User: The target is a two-component system response regulator from Nocardioides.

Target sequence: MRAPVLLVGYDAAGVRRTRDDFISGGLTNPVLACEDGHEAVAYVLGRAPYAERADHPLPVVLVTALRLPLGSAEEVLRVLRADAGLRRLPVVVTGGDPGDEEIAALHRHGATYLSGHVAARALLDVVRGLNLPWALERPESEG

Starting binder: MSSKAKRRKHRIHIPVRGYDSLDAVYDEETKELIVVIRGRDGKEREYTVPAENIDHNEAVILAIEVFREVKAREQ

Structure prediction before any mutation:
């Protein structure tokens, strides 16, 4: 299974919109979703029900809303950055209208902040612009 | 209030591979994006780019563009 984009804190309509935007933008990575920060932590650490890595691969990027129903973006970040195998996983935090101190805290955890809801276009611009070794794939139909 | 009072917005931090950091901030008074690239060689490279009426996400993209130019020149 290709490495997914993991969305955290998106409702079903937002997940569908993001998938559609990715398809339109030429990305073929799976889009998976966690409802909240506690589920996201379980996913990235491989806790039940996510213990089978073949069925739940580590994401190429984790995109989380700043404000989560349970847990928080900062809690997810602390877990990732404390784990030697996960500490370099790219994290984008979106929306929530943070103040200066909130942004500073995200930066201390090595996250990139984007304002508003992440449309796939904005995420694509960030990923492509960073020249990082991420596995966002091209469309399969190339002329 | 003096014309030197600064209003800084769109604080940006991107942990780019091969460097210590890419950071930026927008100065509303001077209408400039200030980009700081910290290399593993211990050197800071500061660039100032004129930019009017940019939002946070536009500032992120512009900072990345500056970084790509610098990276290409360092080969």
């Amino acid at each position: 299974m290709r490495a997914p984009v993991l969305l955290v804190g998106y409702d079903a309509a937002g997940v569908r919109r993001t998938r559609d935007d990715f398809i339109s933008g030429g990305l073929t990575n799976p889009v998976l979703a966690c409802e909240d920060g506690h589920e996201a932590v379980a996913y990235v650490l491989g806790r039940a029900p996510y213990a089978e890595r073949a069925d739940h691969p580590l994401p190429v990027v984790l995109v989380t809303a700043l404000r989560l129903p349970l847990g928080s973006a900062e809690e997810v970040l602390r877990v990732l950055r404390a784990d030697a195998g996960l500490r370099r996983l790219p994290v984008v935090v979106t929306g929530g209208d943070p103040g200066d101190e909130e942004i500073a805290a995200l930066h201390r955890h090595g996250a990139t902040y984007l304002s508003g809801h992440v449309a796939a276009r904005a995420l694509l611009d960030v990923v492509r612009g960073l020249n990082l070794p991420w596995a966002l794939e091209r469309p399969e139909s190339e002329g | 209030m003096s014309s030197k009072a600064k209003r800084r917005k769109h604080r940006i931090h991107i942990p780019v591979r091969g460097y210590d950091s890419l950071d930026a901030v927008y100065d509303e008074e001077t209408k400039e994006l200030i980009v700081v690239i910290r290399g593993r060689d211990g050197k800071e490279r500061e660039y100032t780019v004129p930019a009017e009426n940019i939002d946070h996400n536009e500032a992120v993209i512009l900072a990345i563009e500056v970084f790509r130019e610098v990276k290409a020149r360092e080969q």

Reply: All structures and binding outcomes here are computed, not measured.

User: Is His13→Asp with Arg68→Leu bad news for the binder?

Reply: Yes, predicted binding is far worse. His13, on the binder's first strand, rests against target His107 and Gly110 and hydrogen-bonds through the backbone to Thr112. Helical Arg68 only grazes target Arg128 and Gly129. The variant has no reliable pose, and neither substitution can be blamed alone.

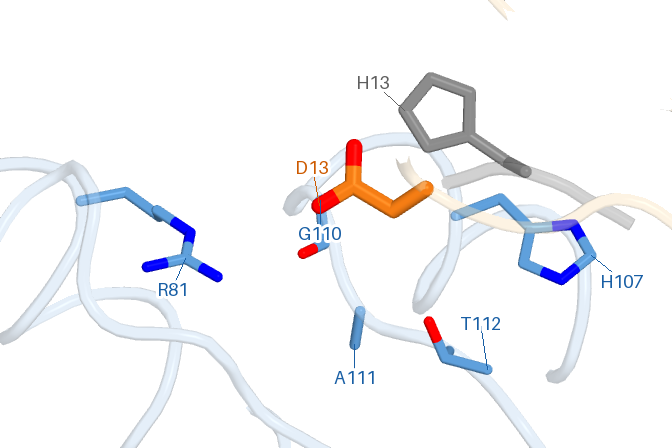
His13→Asp near target His107, Gly110 and Thr112, with the old side chain gray, the new one orange and target residues blue. Dashes in these pictures mark polar contacts in a single prediction; the discussion ignores those that don't recur across predictions.

User: If we make Ile14→Phe, Val16→Ala and Arg68→Met, do we lose affinity?

Reply: Yes, predicted affinity falls sharply. On the strand, Ile14 lies against target Thr112 and Leu130, while Val16 brushes Leu130. A bulky ring might crowd that patch, but with several changes and no credible pose, the cause is uncertain.

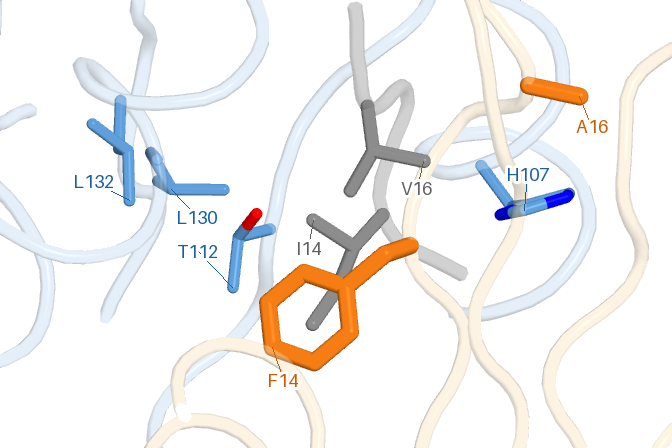
Ile14→Phe and Val16→Ala near target Thr112, Leu130 and Leu132.

User: Does Ile14→Leu alone weaken or strengthen the grip?

Reply: It weakens the predicted grip, leaving no dependable pose. Leucine is similarly hydrophobic, so shape probably matters: isoleucine branches near the backbone, which suits strands and may fit target Thr112 and Leu130 better.

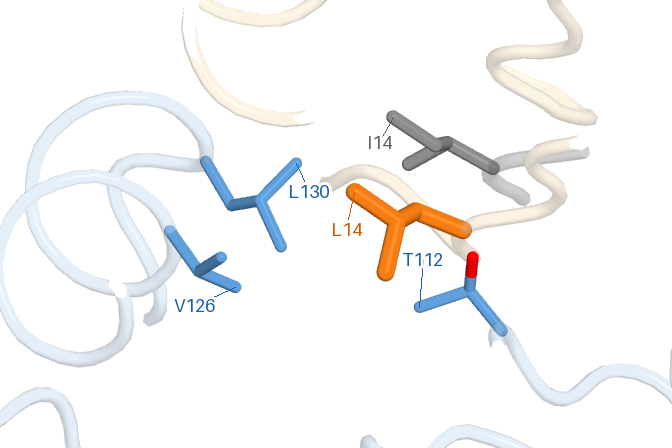
Ile14→Leu near target Thr112, Val126 and Leu130.

User: Would Lys6→Arg, Arg40→Leu and Ile64→Val hurt how the binder sticks?

Reply: No, they should help, and this becomes the best design so far. Loop positions 6 and 40 make no lasting target contact before or after. In the helix, Ile64 meets target Val126 and Gly129, whereas the smaller valine meets Asp125. Binder Arg17 gains a backbone hydrogen bond with target Leu130 and contact with Asn131, and binder Glu65 forms a salt bridge with target Arg121. The credit belongs to the set.

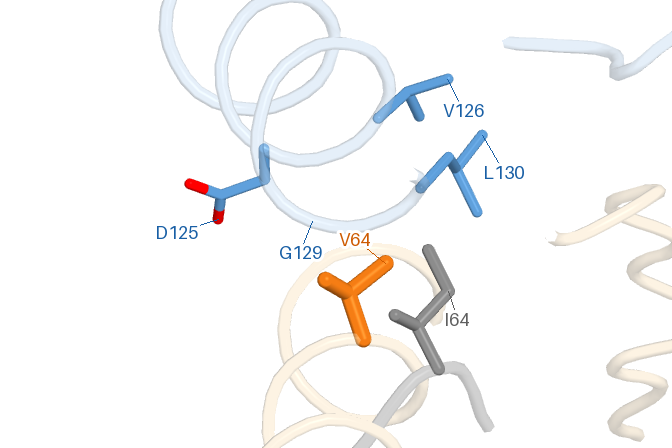
Ile64→Val near target Asp125, Val126, Gly129 and Leu130.

User: Up, down or flat: binding after His13→Tyr?

Reply: Far down, in the prediction. His13 sits against target His107 and keeps its backbone bond to Thr112, but tyrosine yields no convincing pose. Its larger ring may not fit there.

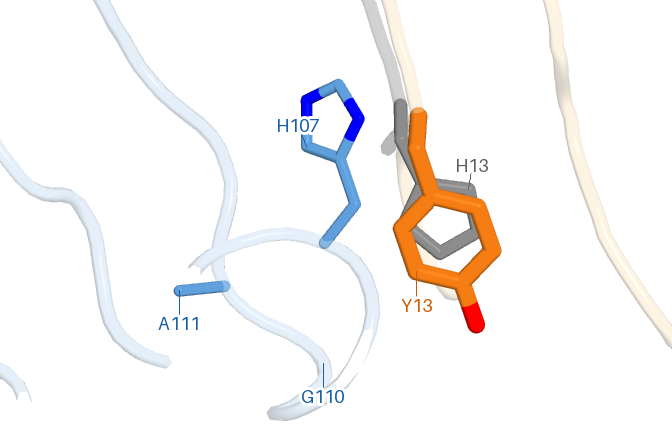
His13→Tyr near target His107, Gly110 and Ala111.

User: Is Arg11→Ile with Val16→Ile an improvement or a regression over the best design so far?

Reply: A large predicted regression, with no reliable pose. Arg11, in the loop before the strand, skims target Ile103 and His107, and Val16 leans on target Leu130. Lost charge or added bulk could be responsible.

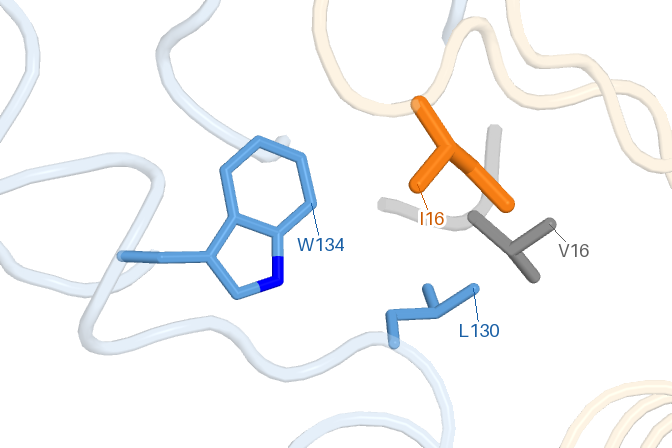
Val16→Ile near target Leu130 and Trp134.

User: Is Glu65→Lys bad news for binding?

Reply: No, it is predicted to be good news, and it joins the best design so far. Helical Glu65 gives up its salt bridge with target Arg121, and lysine finds no steady partner. The contacts don't explain the gain, though the bridge is evidently dispensable.

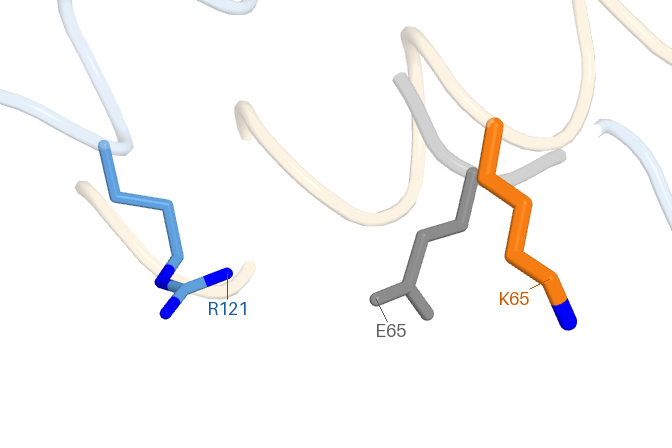
Glu65→Lys near target Arg121.

User: Do we lose affinity with Val16→Leu?

Reply: No, predicted affinity holds about level, so valine stays. Val16 now lies against target Gly129, while leucine only grazes Gly129 and Leu130. This strand position seems to tolerate a longer hydrophobic side chain without profiting from it.

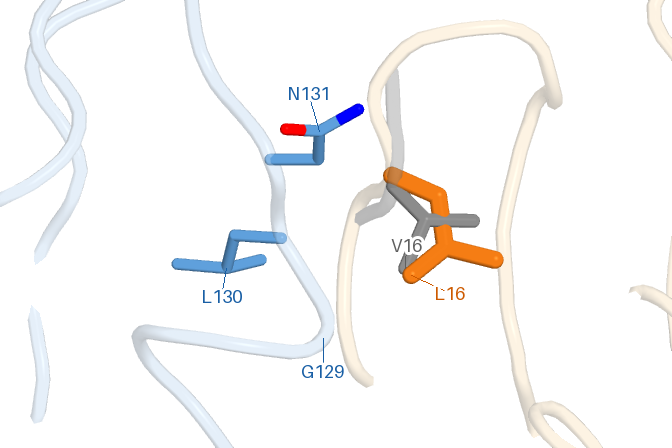
Val16→Leu near target Gly129, Leu130 and Asn131.

User: Do Ile12→Ser, Pro15→Gly and Arg17→Glu weaken or strengthen the grip?

Reply: They greatly weaken the modelled grip, and no trustworthy pose remains. Beforehand, Ile12 brushes target His107, Pro15 meets Gly110 and Leu130, and loop residue Arg17 meets Asn131. The set removes hydrophobic surface, loosens the strand and reverses a charge, any of which could matter.

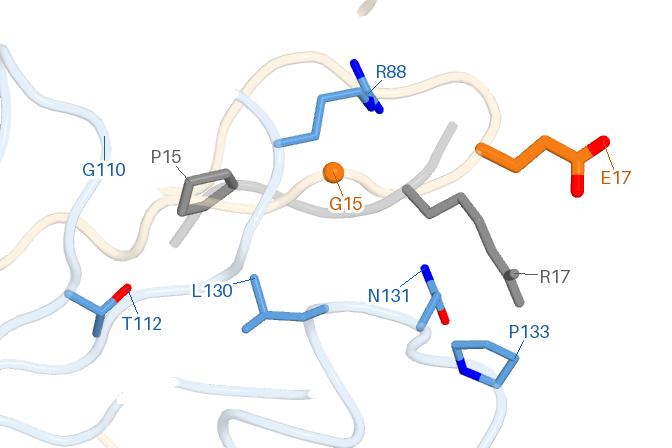
Pro15→Gly and Arg17→Glu, with the variant laid onto the earlier pose, near target Gly110, Leu130, Asn131 and Pro133.

User: Would Arg8→Tyr with Asp55→Glu hurt binding?

Reply: No, the pair is predicted to help and is carried forward. Neither loop position holds a steady target contact, before or after, but the pose shifts. Binder Arg11 gains a salt bridge with target Asp100 and packs against Ile103 and Tyr113. Binder His13 loses its backbone bond to target Thr112, and binder His56 loses its hydrogen bond and packing with target Tyr113. The benefit appears indirect, perhaps through Arg11's new anchorage.

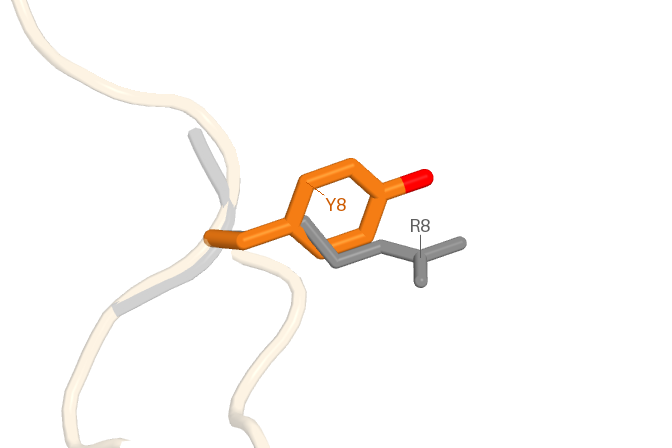
Arg8→Tyr, with the old binder laid onto the new pose and no target residue close enough to draw.

User: Up, down or flat after His56→Gln?

Reply: Predicted flat, so histidine stays. Helical His56 touches target Gly116. Glutamine's flexible amide side chain keeps that contact, and the residue adds packing with Leu114 and hydrogen bonds to Ser115 and Gly116. However, binder Pro15 leaves target Thr112 and binder Val16 leaves target Leu130, possibly cancelling the gain.

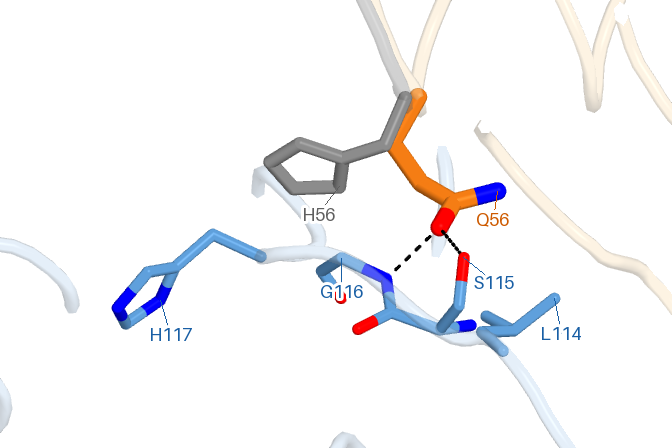
His56→Gln near target Leu114, Ser115 and Gly116.

User: Are Arg11→Gln, Val16→Lys and Phe67→Tyr together an improvement or a regression?

Reply: A severe predicted regression, without a credible pose. Besides its salt bridge and packing, Arg11 hydrogen-bonds to the backbone of target Pro98 and Ser115. Val16 and helical Phe67 both cover target Leu130. Removing Arg11's charge and bringing polar groups to that leucine are both plausible causes.

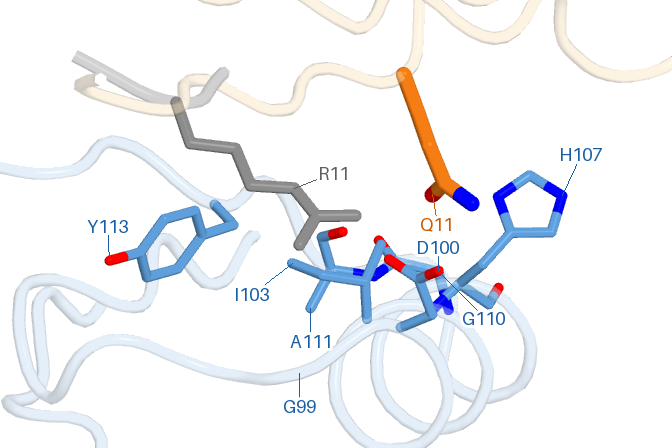
Arg11→Gln, with the variant laid onto the earlier pose, near target Asp100, Ile103 and Tyr113.

User: Is Asn57→Gln with Arg68→Phe bad news?

Reply: Yes, predicted binding worsens. In the helix, glutamine keeps Asn57's hydrogen bond to the target Ala119 backbone and its contact with Ala122, but packs against Val118 instead of Ala119. Phenylalanine loses Arg68's contact with target Gly129. Binder Ile14, Pro15 and Val16 also part from target Thr112, His107 and Leu130 respectively, suggesting that the pair unsettles the strand.

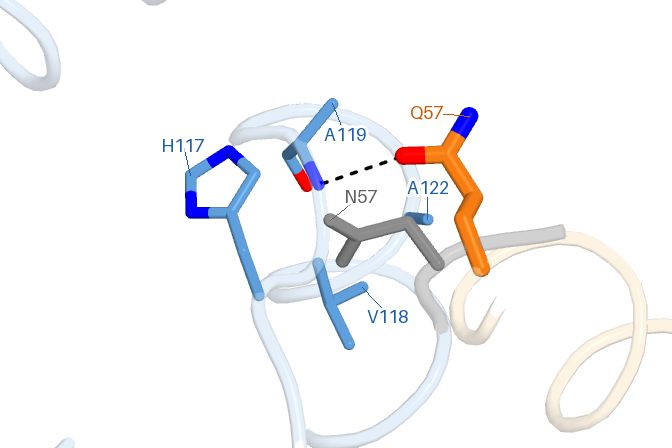
Asn57→Gln near target Val118, Ala119 and Ala122.

User: If we make His13→Ile, do we lose affinity?

Reply: Yes, predicted affinity falls. His13 now packs against target Ile103 and His107, hydrogen-bonds to His107 and pairs backbones with Tyr113. Isoleucine keeps Ile103 and Tyr113 but loses His107, as does binder Pro15. Hydrophobic bulk apparently cannot replace the polar ring.

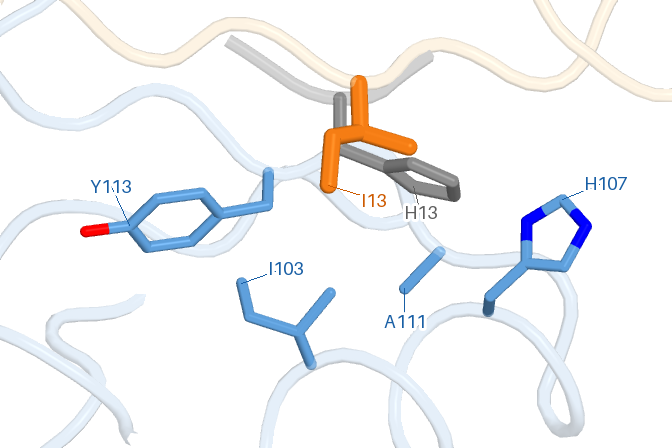
His13→Ile near target Ile103, His107 and Tyr113.

User: Does Arg17→Met weaken or strengthen the grip?

Reply: It weakens the predicted grip greatly. Both side chains touch target Pro133, but the pose shifts. Binder His13 and His56 regain their earlier contacts with target Thr112 and Tyr113, while binder Arg11 loses target Asp100, Ile103 and Tyr113. Arginine may help hold the newer pose, though its own contact doesn't show how.

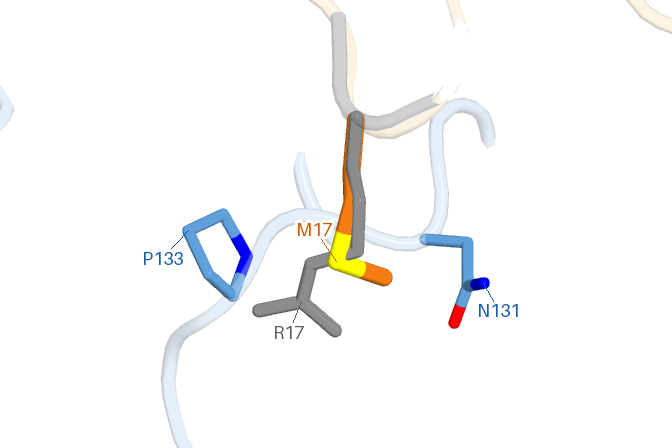
Arg17→Met, with the old binder laid onto the new pose, near target Asn131 and Pro133.

User: Would His13→Ser hurt how the binder sticks?

Reply: Yes, it is predicted to hurt. Serine preserves the backbone bond with target Tyr113 but seems too short to reach Ile103 or His107. Histidine probably offers the size and hydrogen bonding this spot needs.

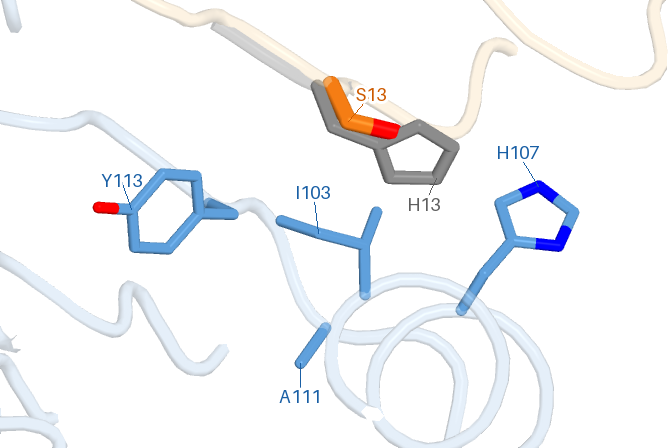
His13→Ser near target Ile103, His107 and Tyr113.

User: Which design is best overall?

Reply: The one carrying Lys6→Arg, Arg8→Tyr, Arg40→Leu, Asp55→Glu, Ile64→Val and Glu65→Lys. It is predicted to bind far better than the start, with a confidently modelled interface.

Final binder: MSSKARRYKHRIHIPVRGYDSLDAVYDEETKELIVVIRGLDGKEREYTVPAENIEHNEAVILAVKVFREVKAREQ

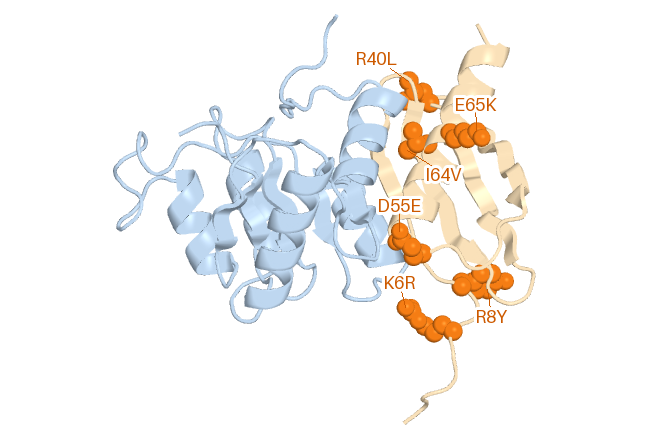
The final complex, with the target pale blue, the binder pale orange and side chains that differ from the start as orange spheres.

User: What does this target want from a binder?

Reply: The predictions favor a strand and a helix working together. On the strand, they favor histidine at 13 against target Ile103 and His107, and isoleucine at 14 against Thr112, Val126 and Leu130. Binder Pro15 adds packing, and position 16 accepts valine or leucine near target Leu130. Arginine is favored at 17, by target Pro133. Binder Arg11 and Arg6 pair with target Asp100 and Asp97, although neither is tested alone.

On the helix, binder Asn57 hydrogen-bonds to target Ala119, while the hydrophobic Val60, Ile61, Val64 and Phe67 cover the target surface around Ala122, Val126 and Leu130. Position 56 takes histidine or glutamine, and 65 does better with lysine than glutamate.

The predictions argue against replacing binder His13, Ile14 or Arg17. Polar groups near target Leu130 and replacements for binder Arg11 or Arg68 also look risky, though that evidence comes only from combined substitutions.